# Shaping a Minibinder for mRNA-Decapping Enzyme Subunit 2

Our starting design is a 79-residue minibinder with three helices and a closing loop. It rests against its target, mRNA-decapping enzyme subunit 2, mainly through its first and third helices and that loop.

Target sequence: MSNAVRTVESVWNYPRPPALERVPYNLKVVWQPPPQSGAVAVTIADSDHAWAVKETSHPPTYYFPPQDVRLKFLRESRARHTMCEWKGIAHYWDLVPPEKVLNGTSADQLEPIVRARVWSYPSPTPLARDLKEHLCFYPSPQTDPNTVGTWECFADGEKVKPQEGDFYGGWVTSWISGGKKGMKGGDAKDYAGI

Starting binder: MKDLEIALNDLNRAVFVTQLLIKADKKNPEKYRKEFAKVEEAYVKFVENPEDDEDFRKLLKIVDKLERVASEVAGLHPT

Predicted complex (target, then binder):
């Protein structure tokens, strides 16, 4: 604890089109095993060299250079690819059990324990070229019953809260403010029934 | 003013998303046109009184609703 207080940023001052900014602080993702599993926590990603995507109404998403991610714990997901009009085609990644990988089993032979909560742009558009092959994490794993353990994300040493609604994947910390307007992603049931 | 620029950008976003939805789900184009009409109505109402935070948030929420549907129907990634 005891990181320096950061200047508050309003998400309503973020630009459209989105900004790509170097992150001037550390970002970390730590997988936490189930409490009675006997396994130990494993750092999945740890970077001082990430990019942030900042867009009006959203908390930032953070893109880790691949050399700062322990890719041996990840495998390309069979989840469908998605399209972002300014970043390109997103490919998704699954987490496999880190303890089994550390004991010598190849990720390709393991069943995933977190599915499709990591994405990357292997061939981004020119506007997003700095994000090429960088990995972005949802701040928490999905609520899928097949999920094993959880992960915790940290920005500048502060534990991150997920953007509300579990859809957009933004990282909320104490210096990121939605003000009176809030942030996009509210109650998911408001979006059902189109 | 900055809110007016954001609102126009969201309207343009809704045009793109609606076109994508109609291409992806050709059986029900009128349902997406009807939802887009709600965006147009909300945009006009906000522009007529741009100091109203409630009108602004309503516009952004309707566009957010379309984005979520487009993710499910057409594979559009939100931010």
């Amino acid at each position: 604890m005891s990181n320096a207080v950061r200047t508050v940023e309003s998400v309503w001052n973020y630009p459209r089109p989105p900004a790509l900014e170097r992150v001037p602080y550390n970002l970390k993702v730590v997988w936490q095993p189930p409490p009675q599993s006997g396994a130990v926590a494993v750092t999945i990603a740890d970077s001082d060299h990430a990019w942030a995507v900042k867009e009006t109404s959203h908390p930032p998403t953070y893109y880790f250079p691949p050399q700062d991610v322990r890719l041996k714990f990840l495998r390309e997901s069979r989840a469908r690819h998605t399209m972002c009009e300014w970043k390109g085609i997103a490919h998704y990644w699954d987490l496999v059990p880190p303890e089994k990988v550390l004991n010598g089993t190849s990720a390709d032979q393991l069943e995933p324990i977190v599915r499709a909560r990591v994405w990357s742009y292997p061939s981004p558009t020119p506007l997003a070229r700095d994000l090429k092959e960088h990995l972005c994490f949802y701040p928490s794993p999905q609520t899928d019953p097949n999920t094993v353990g959880t992960w915790e994300c940290f920005a500048d040493g502060e534990k991150v809260k997920p953007q509300e609604g579990d859809f957009y994947g933004g990282w909320v910390t104490s210096w990121i403010s939605g003000g009176k307007k809030g942030m996009k992603g509210g109650d998911a049931k408001d979006y059902a029934g189109i | 003013m900055k809110d007016l620029e954001i609102a126009l950008n969201d309207l343009n976003r809704a045009v793109f998303v609606t076109q994508l939805l109609i291409k992806a789900d050709k059986k029900n184009p009128e349902k997406y046109r009807k939802e887009f009409a709600k965006v147009e109505e909300a945009y006009v109402k906000f522009v007529e009184n741009p100091e109203d935070d409630e009108d602004f948030r309503k516009l952004l929420k309707i566009v957010d609703k379309l984005e979520r549907v487009a993710s499910e129907v057409a594979g559009l990634h939100p931010t």

Helix 1 forms salt bridges with the target's R16, E85, K181 and K184. Helix 3 lies along the target's aromatic W12, F167, Y168 and Y191, and the loop pairs its backbone with that of target M83. Every structure and binding outcome here comes from computation, not measurement. Each round mutates the incumbent, the best design so far.

## Round 1: R13L and K31Q

How would you describe the impact of R13L with K31Q on binding? Negative, the prediction says, so the starting design stays.

On helix 1, R13 forms a salt bridge with target E85, which uncharged leucine only grazes. On helix 2, glutamine gives up most of K31's contact with target I194. Either loss could be responsible.

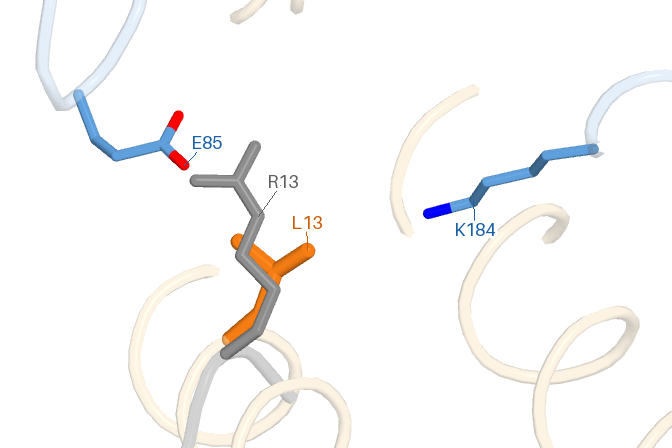
R13L beside target E85 and K184, with the old side chain in gray, the new one in orange and target residues in blue. The close-ups each come from a single predicted structure, whose polar contacts are dashed; the text goes by what most predictions agree on, which may be fewer bonds.

## Round 2: F56I and R68P

Could F56I and R68P give the binder a tighter hold? No, a far looser hold is predicted, and both are dropped.

In helix 3, F56 rests on target W12 and K181, and R68 on target F167 and Y191. The variant cannot be placed reliably, so its contacts are unknown. Proline lacks the backbone NH a helix needs, making it a natural suspect, though F56I may contribute.

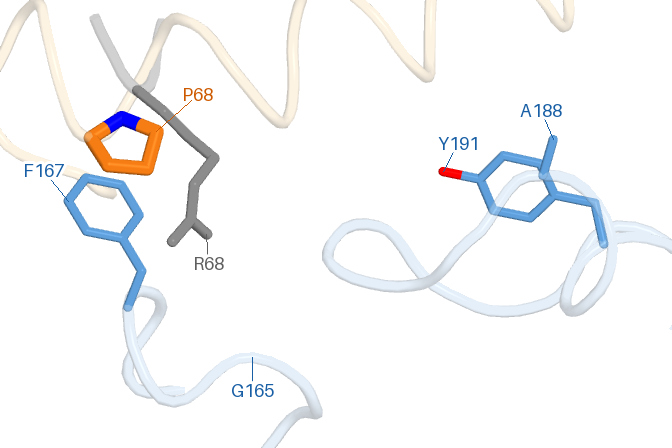
R68P with target G165, F167, A188 and Y191.

## Round 3: K31M

What's the binding verdict on K31M? Unfavorable: computed binding is weaker, and lysine stays.

K31 leans on target I194, but the methionine variant settles into no dependable arrangement. The contacts leave this result unexplained.

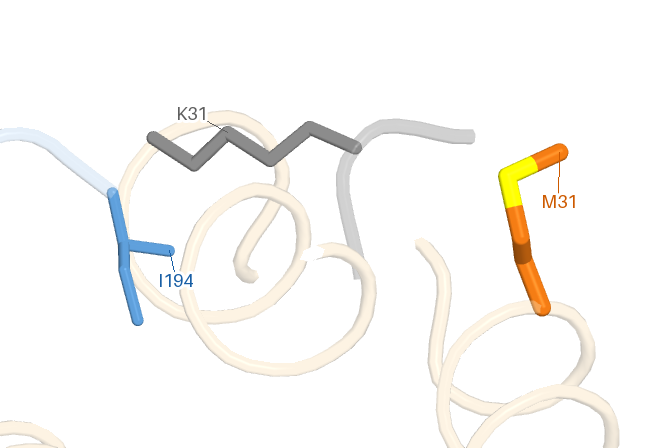
K31M near target I194, with the variant laid onto the earlier design's pose.

## Round 4: L60I

Would one anticipate the L60I variant binding less well than the incumbent? No, better binding is predicted, and it becomes the incumbent.

On helix 3, leucine touches target W12, while isoleucine reaches both W12 and K184. Branching closer to the backbone may fit this spot better, even though binder D10 loses its salt bridge to target K184.

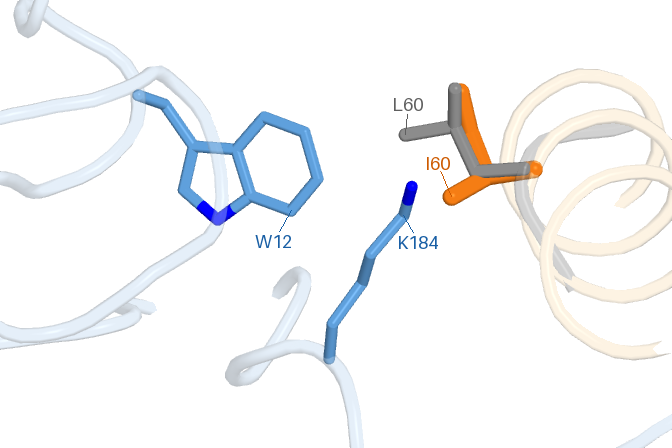
L60I with target W12 and K184.

## Round 5: R68Y

How does R68Y change affinity? It lowers the predicted affinity, so arginine remains.

Both side chains lie against target F167, so the ring finds no new partner. Elsewhere, some polar contacts form while binder L76 leaves target M83. No clear cause emerges.

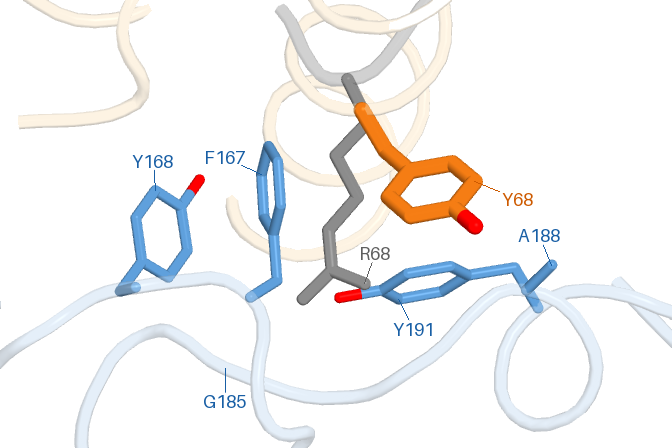
R68Y among target F167, Y168, G185, A188 and Y191.

## Round 6: K61S and K65R

Does the binder bind better with K61S and K65R? No, it is modelled to bind worse, and neither is kept.

On helix 3, K61 only skims the target, whereas serine hydrogen-bonds to the backbone of target D187 and touches Y191. Arginine keeps K65's contacts with target Y191 and I194, adding G193 and a bond to Y191's backbone. However, binder D64 loses target Y191, and binder L76 loses target M83. The local gains may cost more elsewhere.

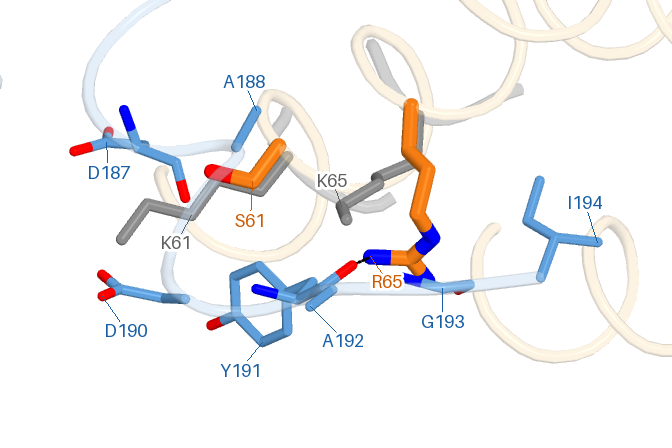
K61S and K65R along the target stretch from D187 to I194.

## Round 7: N9Q and R68V

How would you describe the impact of N9Q with R68V? Negligible, by prediction, so the incumbent stands.

On helix 1, the longer glutamine settles against target R16, which asparagine hardly reaches. Valine keeps target F167 and adds Y191. Position 68 may not require arginine, although the mutations could be offsetting each other.

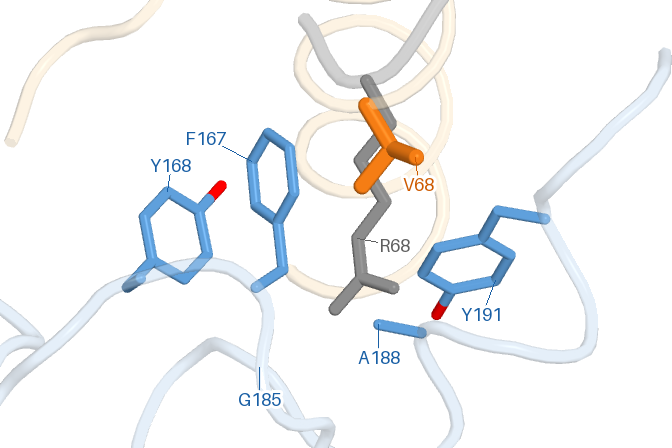
R68V among target F167, Y168, G185, A188 and Y191.

## Round 8: S71Y and T79V

Could S71Y and T79V tighten the binder's hold? Yes, a tighter hold is expected, and both join L60I in the incumbent.

Near the end of helix 3, tyrosine retains serine's backbone hydrogen bond to target R80 and contact with F167, and extends to T82. In the loop, valine keeps the backbone bond to target K87 and, with a methyl replacing threonine's hydroxyl, nestles against W119. Added nonpolar contact plausibly helps, but we cannot divide the credit.

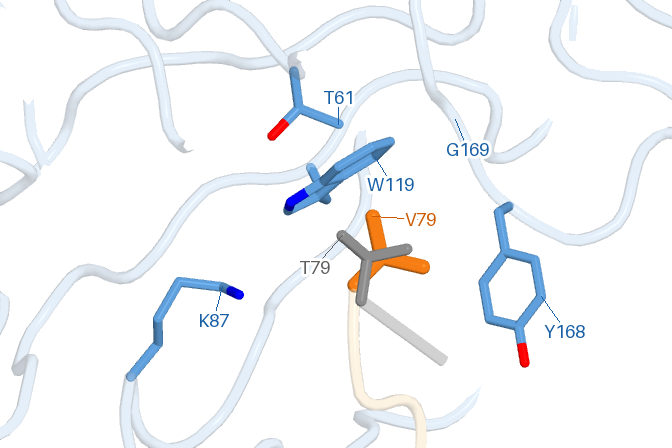
T79V with target T61, K87, W119, Y168 and G169.

## Round 9: K65A and E67L

What's the verdict on K65A with E67L? Unfavorable: predicted binding weakens, and both are discarded.

On helix 3, K65 now only brushes target Y191, and alanine makes no lasting contact. E67 has a salt bridge to target K184 that leucine cannot form, which looks like the costlier loss.

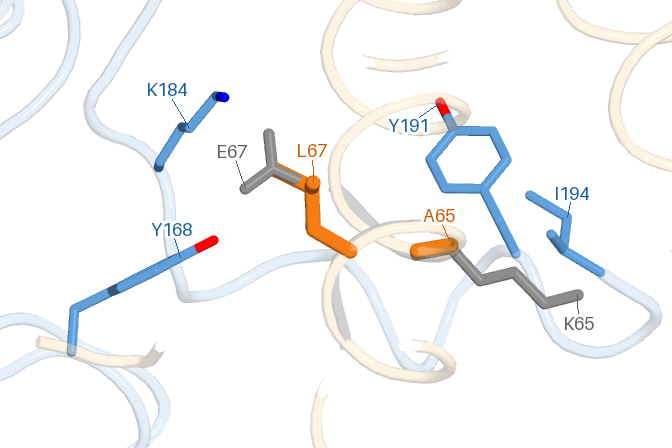
K65A and E67L with target Y168, K184, Y191 and I194.

## Round 10: Y71M

Would one anticipate weaker binding from Y71M than from the incumbent? Yes, far weaker binding is predicted, so tyrosine stays.

Methionine preserves the backbone bond to target R80 and the contact with F167 but misses T82. Binder V79 also slips off target W119. This lone mutation suggests that a broad, rigid ring spans the patch and steadies the loop better than a flexible chain.

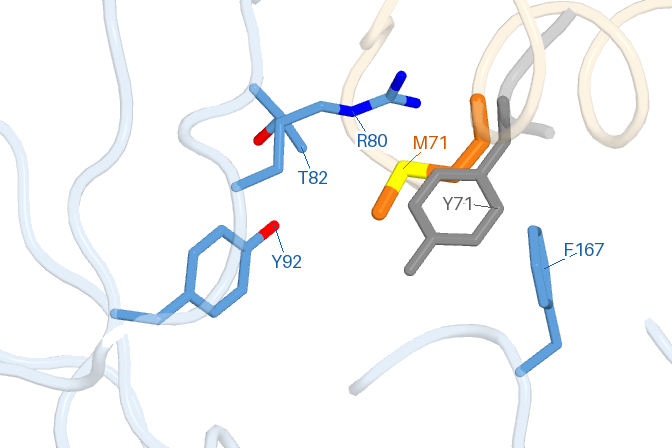
Y71M with target R80, T82, Y92 and F167.

## Round 11: I60L and V79T

How do I60L and V79T change affinity? They lower the computed affinity sharply, so I60 and V79 remain.

Leucine keeps target W12 but loses K184. Threonine still touches target W119 and adds hydrogen bonds to Y63, W119 and Y121. Such bonds need not pay, since polar groups must shed water to form them. Y71 alone apparently cannot sustain the earlier gains.

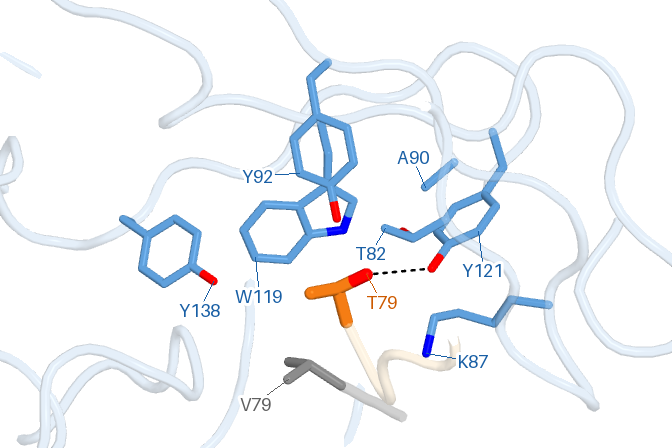
V79T amid target residues including K87, W119 and Y121.

## Round 12: R13Q and F56I

Does the binder bind better with R13Q and F56I? No, probably worse, though the prediction is uncertain. The incumbent continues.

Glutamine turns R13's salt bridge with target E85 into a hydrogen bond. The smaller isoleucine keeps F56's contact with target K181 but loses W12. Either change might matter.

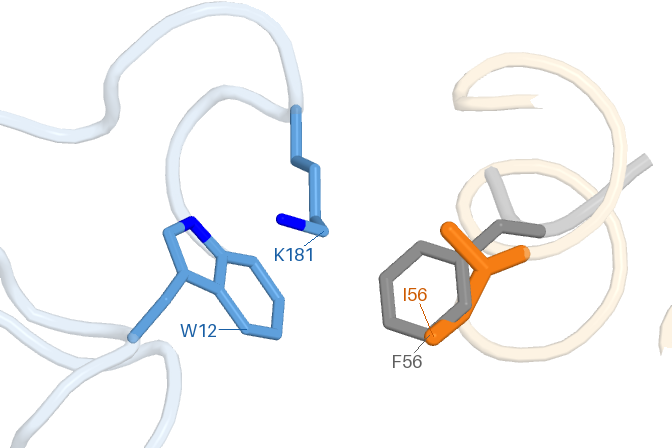
F56I with target W12 and K181.

## Round 13: I6G and K61L

How would you describe the impact of I6G with K61L? Strongly negative, as modelled, and neither goes forward.

On helix 1, I6 rests against target W12 and T56. Glycine removes that contact and tends to loosen helices. Leucine sits more fully on target Y191 than K61 does, so suspicion falls on glycine, without proof.

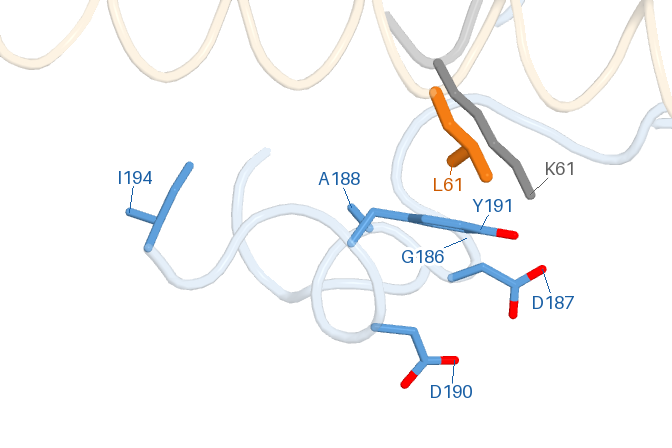
K61L near target residues including D187, D190 and Y191.

## Round 14: K38V and E67L

Could K38V and E67L give a tighter hold? No, the predicted hold is much looser, and the incumbent stays.

Position 38, on helix 2, has no persistent target contact with either side chain. E67L again removes the salt bridge to target K184. The repetition points toward glutamate's importance, though valine, a poor helix former, may do its own harm.

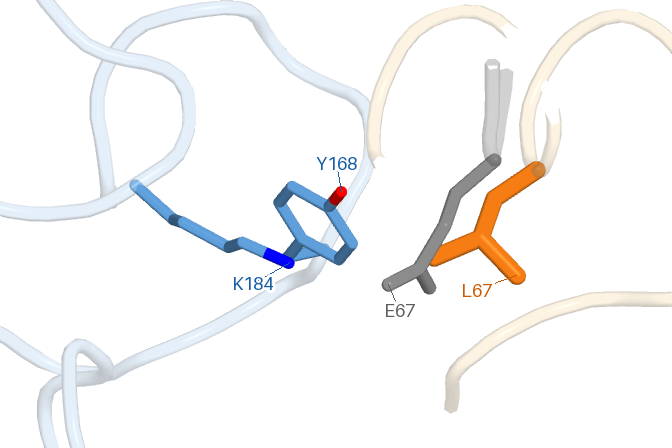
E67L with target Y168 and K184.

## Round 15: R13H and L76F

What's the binding verdict on R13H with L76F? Very favorable: predicted binding is far stronger, and both enter the incumbent.

Histidine trades R13's salt bridge with target E85 for a hydrogen bond. In the loop, leucine touches target M83, while phenylalanine covers both M83 and E85. Binder F16 and L20 also close onto target E85 and M83, respectively. Helix 1 and the loop seem to grip this patch together, although neither mutation is tested alone.

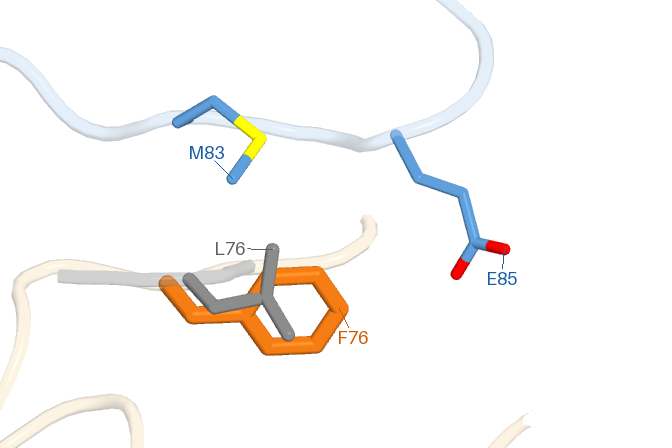
L76F with target M83 and E85.

## Round 16: D3W and V69F

Would one anticipate weaker binding with D3W and V69F? No, comparable binding is expected, and the incumbent is retained.

On helix 1, tryptophan exchanges D3's salt bridge to target K181 for packing against W12 and K181. On helix 3, phenylalanine reaches target I194, where V69 has no regular partner. Gains and losses may simply cancel.

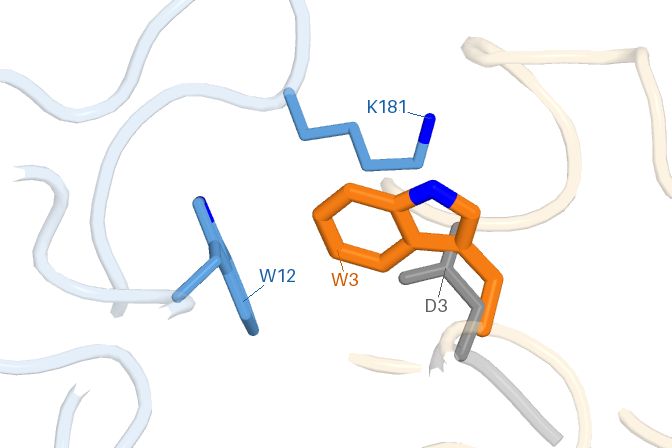
D3W with target W12 and K181.

## The resulting design

The best design comes from round 15. It carries R13H, L60I, S71Y, L76F and T79V, and is predicted to bind far better than the start.

Final binder: MKDLEIALNDLNHAVFVTQLLIKADKKNPEKYRKEFAKVEEAYVKFVENPEDDEDFRKLIKIVDKLERVAYEVAGFHPV

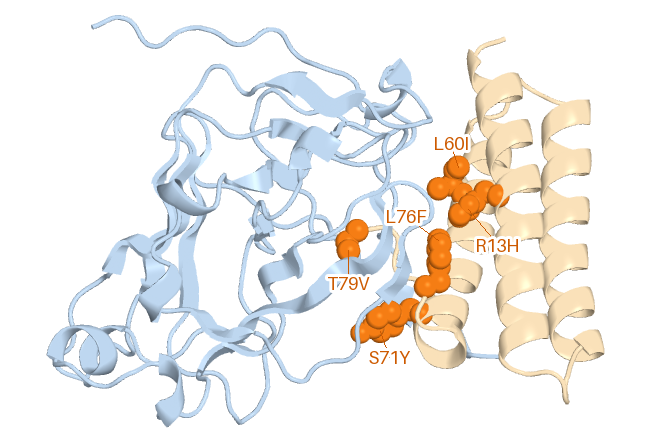
The whole final complex, with the target in pale blue, the binder in pale orange and side chains that differ from the start as orange spheres.

## What does this target want?

The predictions favor nonpolar coverage around a loop whose backbone pairs with target M83 and K87. The clearest preference is for tyrosine at binder position 71, across target T82 and F167. Binder F76 over target M83 and E85, and binder V79 against target W119, have support from paired mutations. Around target W12, the binder fares better with isoleucine than leucine at 60, and probably benefits from keeping I6 and F56.

Among polar contacts, the predictions favor glutamate at binder position 67, facing target K184. Position 13 keeps a polar partner for target E85, with histidine serving well alongside binder F76.

They discourage methionine at binder positions 31 and 71, tyrosine at 68 and, judging from paired mutations, leucine at 67 and proline or glycine within the contacting helices. Extra contacts near target Y191 and I194 come with no predicted gain in these rounds, so judge each new contact together with what it displaces.